# Fitting a minibinder to a pentapeptide repeat protein

Our target was a pentapeptide repeat-containing protein from Fusobacteriota. Its binding site spread across neighboring strands and loops, mixing small polar, charged and hydrophobic side chains.

Target sequence: MWYMYYEDMIFSKEDFDLLTFENSEFFNCNFKNISFNSSNFSNTSFENCIFDSCHLTSVDLTDSKFVEVKFIKSELISLNFSNINTFVIEIEFEDSYLKYCDFAKLNLTKTKFTSSILKECIFLETNLNKSDFSNTNLLGTTFENCNLENSNFKDAINYRINPLTNSIKGGKFSTSGLVGLLKEFNIKIV

The starting design was a helical minibinder of 66 residues: MTLEEIKRRLAEMTQSPDLSIEALEEILRAADEMADENDDGQILTIEEKRKLRSLRMRLDRKERAQ

The two are predicted to dock like this:
């Protein structure tokens, strides 16, 4: 059984080939300008880590652990977060691009997605209470059976949230975006 | 490629385990272009989005095996 432990390190793309991401632990690490495409993060713990200007496409997240992890200015494509370790989840995204990412059945209370683009992502049965989607572009992203109570959609665009299947009590929505709550009713707006 | 053609191919391709790299690249490129050009909102179902993710992982595995 392999096991690697990394602590208090800053990694760049020159370090990528020296790293082991499967069955490993990263504590207080910063990843800068690294492409992790097709990497295997299974059974790997990230605690107090930053992914800065990174690219993650089709990374295997099975049973991975994310505690106090931040993705900044990063591109995340086709990631399945729904199968991560759910004991404690503390992640946030800022100024990032997400496409086809799946967040089903997670507890993402107070999770920040601020100033990010989320295209065709999935939130199904996701607890997003007090989450922050301010300044996001949510084109094609699905919200189904989610708790969005007290969530923030200030200046968010292109969202489609059915109030009959999602709880939106106390949510913040800009006046210009209110139509996104009505799309499922196929009404005409004049 | 039209949205209906993409949806039809997604259904066919996820049931065909020996797809070529070229076939996978064609459908994934078409889906990415559609997502970037779409201004009507949600156009794929959850199942279809998950199929696209599965196909992209299959492509990446095939490319790594080369």
């Amino acid at each position: 059984m392999w096991y690697m432990y990394y602590e208090d390190m800053i990694f760049s793309k020159e370090d990528f080939d020296l790293l082991t991401f499967e069955n490993s632990e990263f504590f207080n690490c910063n990843f800068k300008n690294i492409s992790f495409n097709s990497s295997n993060f299974s059974n790997t713990s990230f605690e107090n880590c930053i992914f800065d200007s990174c690219h993650l496409t089709s990374v295997d997240l099975t049973d991975s652990k994310f505690v106090e992890v931040k993705f900044i200015k990063s591109e995340l494509i086709s990631l399945n977060f729904s199968n991560i370790n759910t004991f404690v989840i503390e992640i946030e995204f800022e100024d990032s691009y997400l496409k086809y990412c799946d967040f089903a059945k997670l507890n993402l209370t107070k999770t920040k997605f601020t100033s990010s683009i989320l295209k065709e992502c999935i939130f199904l049965e996701t607890n997003l209470n007090k989450s922050d989607f301010s300044n996001t572009n949510l084109l094609g992203t699905t919200f189904e059976n989610c708790n969005l109570e007290n969530s923030n959609f200030k200046d968010a665009i292109n969202y489609r949230i059915n109030p009959l299947t999602n709880s939106i009590k106390g949510g913040k929505f800009s006046t210009s975006g209110l139509v996104g709550l009505l799309k499922e009713f196929n009404i005409k707006i004049v | 490629m039209t949205l209906e053609e993409i949806k039809r191919r997604l259904a066919e391709m996820t049931q065909s385990p020996d797809l070529s790299i070229e076939a996978l690249e064609e459908i994934l490129r078409a889906a990415d272009e559609m997502a970037d050009e779409n201004d009507d909102g949600q156009i794929l179902t959850i199942e279809e989005k998950r199929k696209l993710r599965s196909l992209r992982m299959r492509l990446d595995r095939k490319e790594r095996a080369q």

All the structures were modeled, so please read every effect on binding as a prediction rather than a measurement. Each mutant was built on the running best and compared with it, and its substitutions were kept only if it took over that role.

## The third helix and its neighbor

Our first mutant changed binder Arg50 to Met and Arg53 to Gln, and the result was a large predicted loss. From the third helix, both arginines had formed salt bridges with target Asp102, and Arg53 had also rested against target Ser78 and Asn80. The mutant could not be placed reliably. Losing positive charge beside the aspartate was a plausible cause, though neither substitution could be blamed alone.

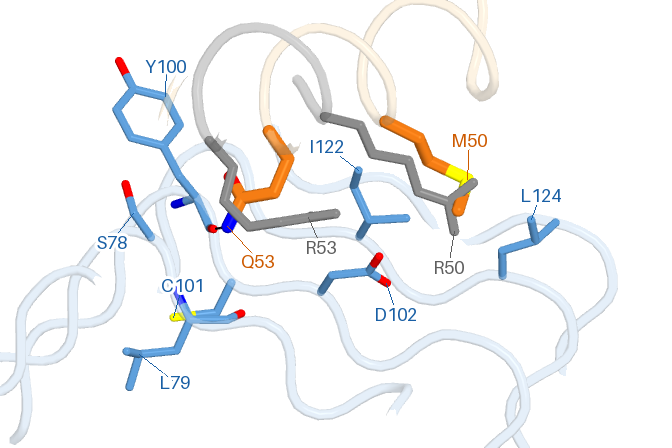
Binder Arg50 to Met and Arg53 to Gln, with old side chains in gray, new ones in orange, and target residues including Ser78 and Asp102 in blue. In every panel, a dashed line is a polar contact in that particular model; the description keeps to bonds found in a majority of the models.

Further along that helix, Arg64 to Ala scored level with the running best. The arginine had only grazed target Ser38 and the alanine made no lasting contact, so there was apparently little to lose.

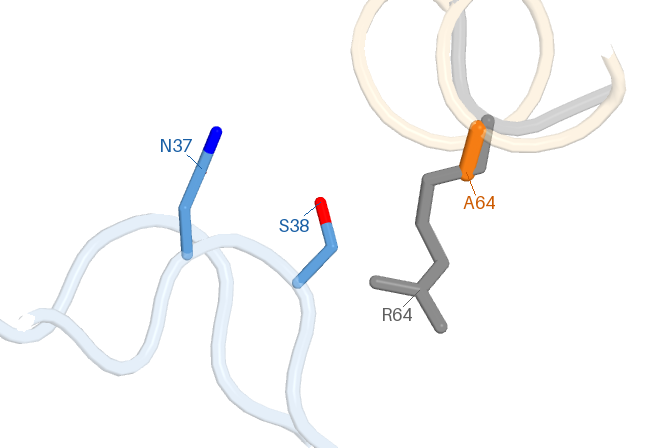
Binder Arg64 to Ala beside target Asn37 and Ser38.

Combining Asp32 to Ala with Arg64 to Glu was strongly disfavored by the calculation. Asp32, on the binder's second helix, had made a salt bridge with target Lys99, which alanine could not supply. That loss or the reversed charge at position 64 might have mattered, but no dependable complex emerged to explain the result.

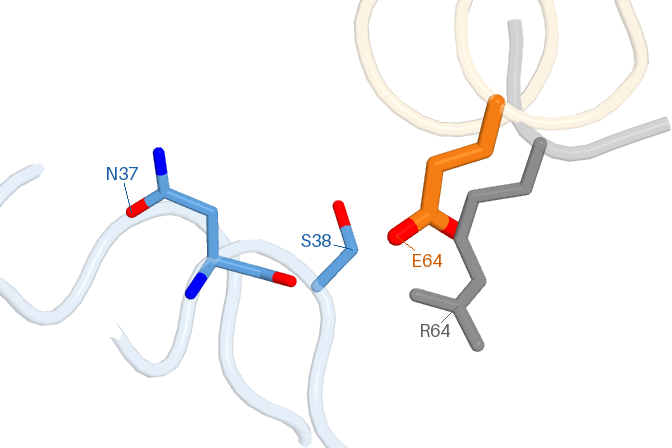
Binder Arg64 to Glu near target Asn37 and Ser38.

What about Arg50 to Glu alone? Its predicted effect was negative. The binder's placement became uncertain, but an acid now replaced a partner of target Asp102, so attraction had probably turned into repulsion.

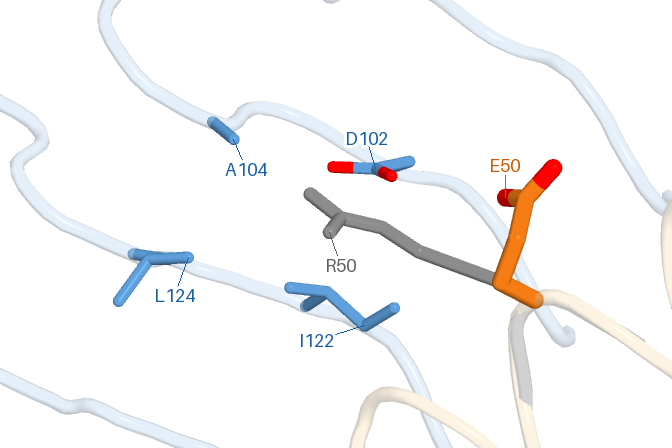
Binder Arg50 to Glu, laid onto the earlier pose, with target Asp102, Ala104, Ile122 and Leu124.

On the second helix, Ala31 to Tyr left the prediction essentially unchanged. Alanine's backbone had hydrogen-bonded to target Tyr100, whereas the tyrosine leaned on target Glu120 and hydrogen-bonded to it. Losses elsewhere, including the salt bridge from binder Asp36 to target Lys99, may have offset the new contacts.

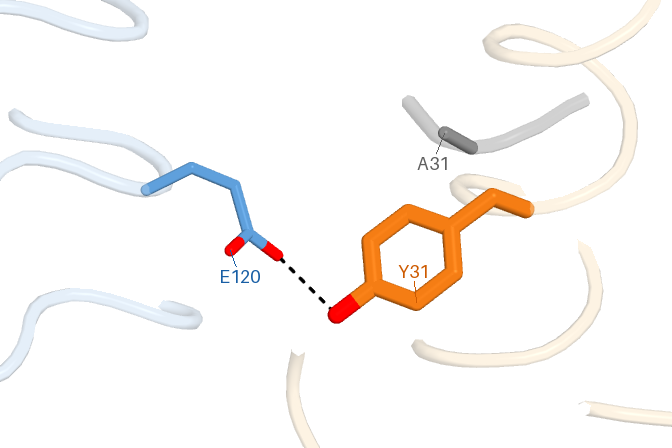
Binder Ala31 to Tyr beside target Glu120, with the old binder laid onto the new pose.

The mutant carrying Ile46 to Trp and Arg50 to Val scored far below the running best. Binder Ile46 had nestled against target Ile122, Leu124 and Thr142. Tryptophan may have been too bulky for that patch, and valine could not pair with target Asp102. With both changed and no trustworthy placement, the causes stayed entangled.

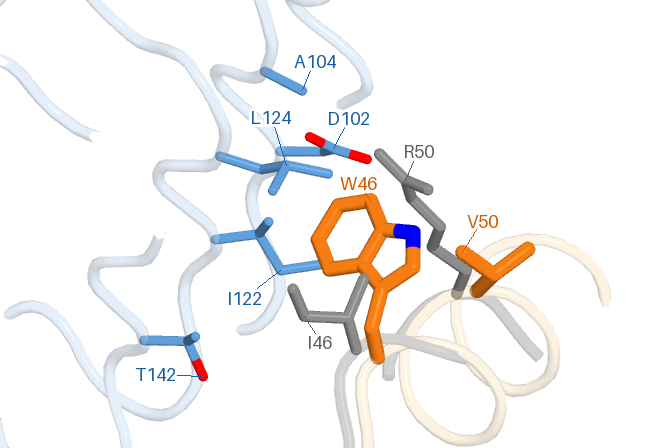
Binder Ile46 to Trp and Arg50 to Val, laid onto the earlier pose, near target Asp102, Ile122, Leu124 and Thr142.

Asp32 to Leu together with Arg56 to His had a neutral predicted effect. Leucine gave up the salt bridge to target Lys99, but made a backbone hydrogen bond to it and lay against target Tyr100. Histidine preserved the hydrogen bond to target Ser78 while trading contact with target Ile77 for Thr57. The charge at position 32 thus seemed dispensable, at least in this combination.

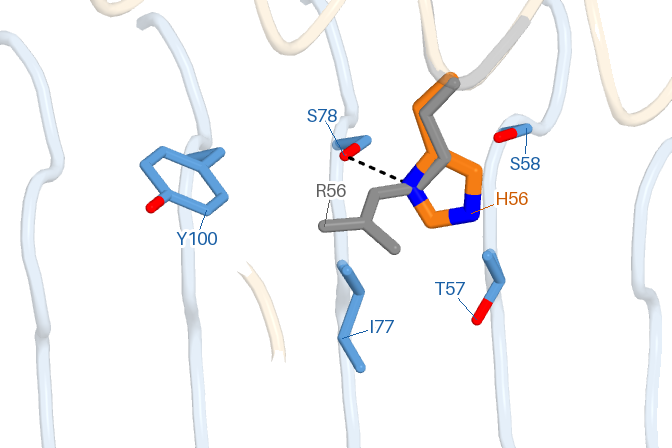
Binder Arg56 to His among target Thr57, Ile77 and Ser78.

## Around target Tyr100 and Glu120

In the third helix, Leu52 to Ile brought a predicted gain and became the running best. Both side chains sat against target Tyr100, but now binder Leu28 did too, and binder Arg64 hydrogen-bonded to the backbone of target Ser38. Some polar contacts disappeared, including the bond from binder Ala31 to Tyr100. Isoleucine, branching closer to the backbone, perhaps let the helices settle more snugly around the ring.

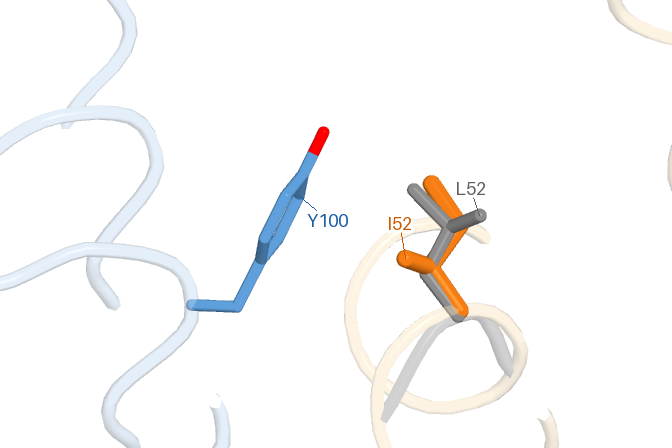
Binder Leu52 to Ile against target Tyr100.

One turn away, Lys49 to Phe produced a large predicted loss. Consider what the lysine had done: it lay along target Tyr100, Glu120 and Ile122, formed a salt bridge with Glu120, and hydrogen-bonded to target Thr142 and the Gly140 backbone. Phenylalanine offered none of that polar chemistry, and the model found no convincing arrangement.

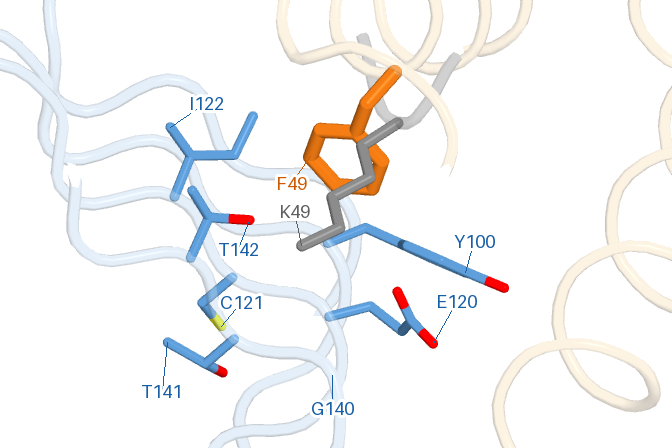
Binder Lys49 to Phe amid target Tyr100, Glu120, Ile122, Gly140 and Thr142.

Lys49 to Tyr was heavily disfavored by the calculation as well, again with the placement unresolved. A hydroxyl on the ring was evidently not enough, which suggested that this spot needed a slender chain with a positive tip.

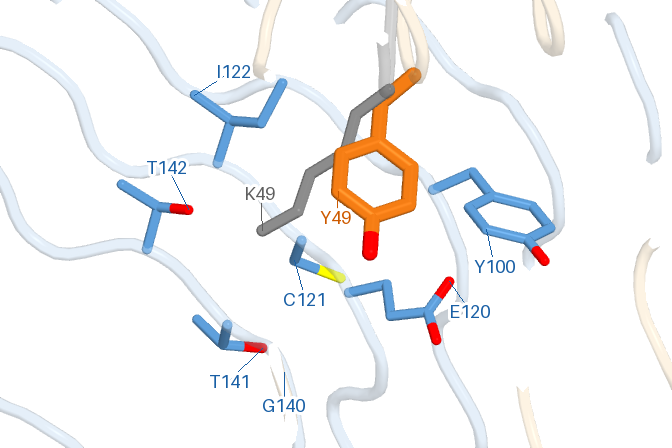
Binder Lys49 to Tyr with target Tyr100, Glu120, Ile122, Gly140 and Thr142.

## The binder's loop and the target's serines

Next came Asp39 to Pro, in the loop between the second and third helices, with Met57 to Gln. The predicted effect was positive, and both joined the running best. Proline lost the aspartate's backbone hydrogen bond to target Lys183, but binder Asp40 gained a salt bridge to that lysine, and the backbone of binder Gly41 bonded to target Arg160. Glutamine kept methionine's contact with target Ser58 and added a hydrogen bond to the target's Ser78 backbone. A stiffer loop, a better polar match, or both could have been responsible.

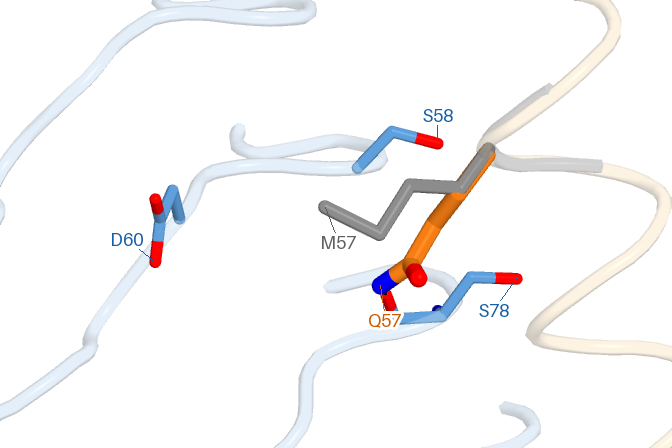
Binder Met57 to Gln near target Ser58, Asp60 and Ser78.

With Glu37 to Ala and Gln57 to Glu, the calculation showed no real preference. Binder position 37 had no persistent target contact in either form. Glutamate lost the backbone hydrogen bond and merely skimmed target Ser58 and Ser78, which cautioned against giving that bond much credit.

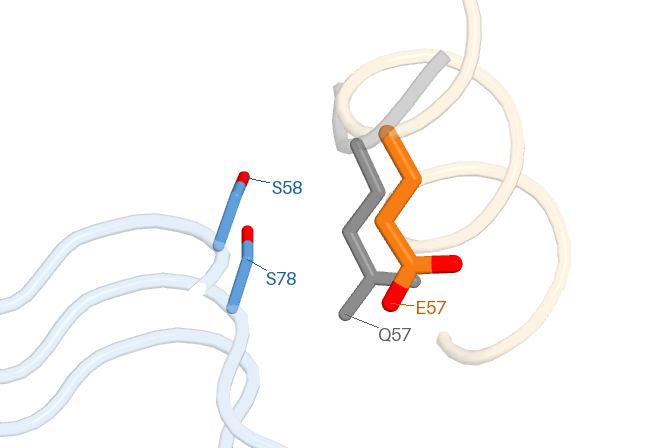
Binder Gln57 to Glu beside target Ser58 and Ser78.

Back in the loop, Leu44 to Phe scored above the running best and replaced it. Leucine had brushed target Tyr100, Glu120 and Thr142, and phenylalanine touched Tyr100 and Glu120 just as lightly. Meanwhile, binder Gly41 lost its bond to target Arg160, and binder Ile43 its contact with target Gly140. The contacts did not explain this gain.

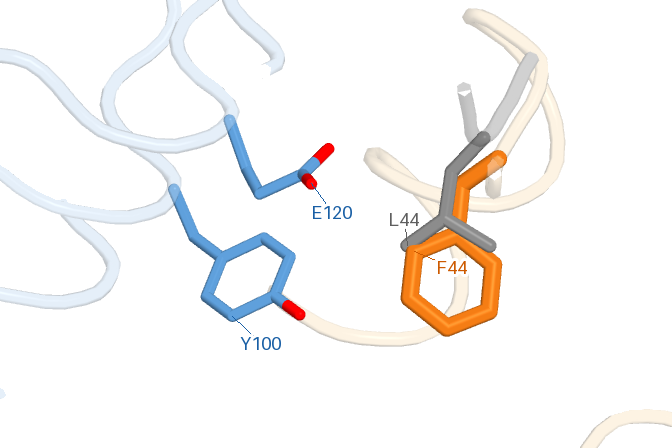
Binder Leu44 to Phe near target Tyr100 and Glu120.

For the nearby Gln42 to Asp, the predicted effect was strongly negative. Glutamine had made only glancing contact with target Thr142, Arg160 and Glu184. Aspartate gained a salt bridge to Arg160, but also sat close to the like charge of Glu184, and binder Leu28, Ala35 and Asp40 lost contacts. Repulsion and a disturbed fit probably outweighed the new pairing.

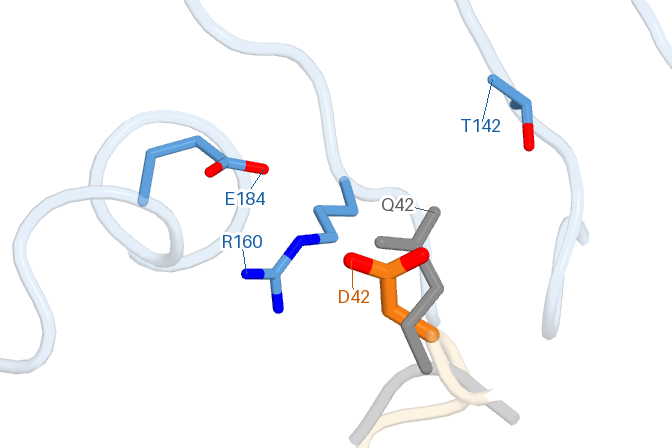
Binder Gln42 to Asp among target Thr142, Arg160 and Glu184.

## From target Tyr100 to Ser78

Returning to the third helix, Ile52 to Gly gave a large predicted loss. Without a side chain, this position no longer reached target Tyr100. Binder Lys49 also came away from that ring, and binder Arg56 from target Ser78. The likely cause was lost hydrophobic packing, perhaps compounded by glycine's tendency to loosen helices.

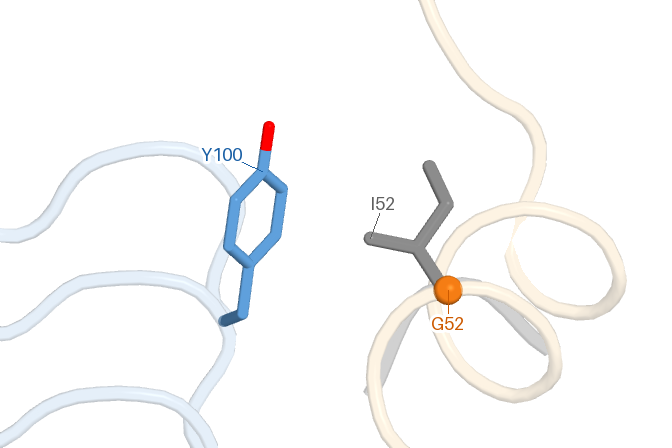
Binder Ile52 to Gly beside target Tyr100.

Phe44 to Ala, paired with Arg56 to Glu, scored far below the running best. Alanine only brushed target Glu120 and Thr142, while glutamate kept contact with target Ser78 and added Ile77. Binder Asp32 and Asp36 gained salt bridges to target Lys119, but binder Leu28 left target Tyr100, and binder Lys49 lost its bond to the target's Cys121 backbone. Either substitution might have unsettled this central region.

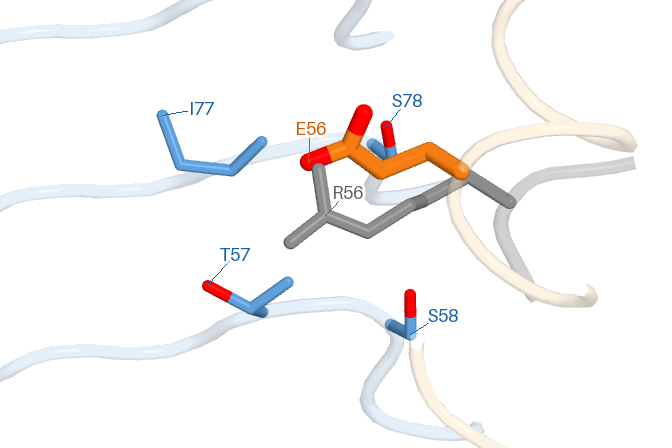
Binder Arg56 to Glu with target Thr57, Ser58, Ile77 and Ser78.

## The whole interface

The best design overall carried Asp39 to Pro, Leu44 to Phe, Leu52 to Ile and Met57 to Gln. It scored far above the start, with a confidently predicted interface.

Final sequence: MTLEEIKRRLAEMTQSPDLSIEALEEILRAADEMADENPDGQIFTIEEKRKIRSLRQRLDRKERAQ

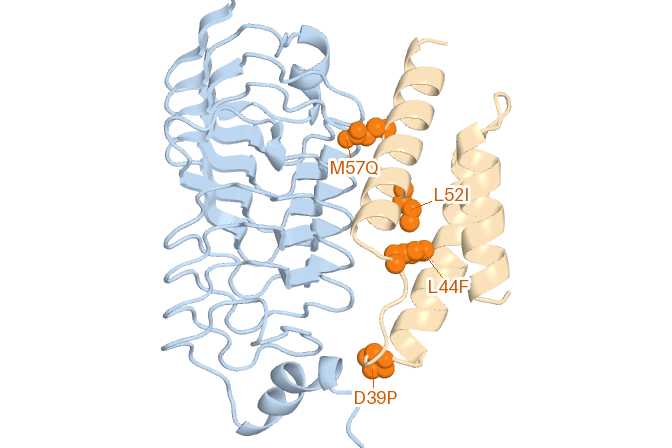
The final complex, with the target in pale blue, the binder in pale orange, and side chains that differ from the start as orange spheres.

So what did this target want? The predictions favored a helix presenting positive side chains to the target's acids: binder Lys49 to Glu120, and binder Arg50 and Arg53 to Asp102. They favored aliphatic packing alongside, with binder Ile52 and Leu28 on target Tyr100, and binder Ile46 on target Ile122 and Leu124. Polar binder residues at 56, 57, 60 and 64 met the target's serines, with some latitude at 56, 57 and 64. In the binder's loop, the preference was for Phe44, and for Pro39 when introduced with Gln57.

The predictions argued against aromatic rings at 49, glycine at 52, and acids at 42 or 50. Position 42 carried the broader lesson: a new salt bridge had to be judged together with the charges around it.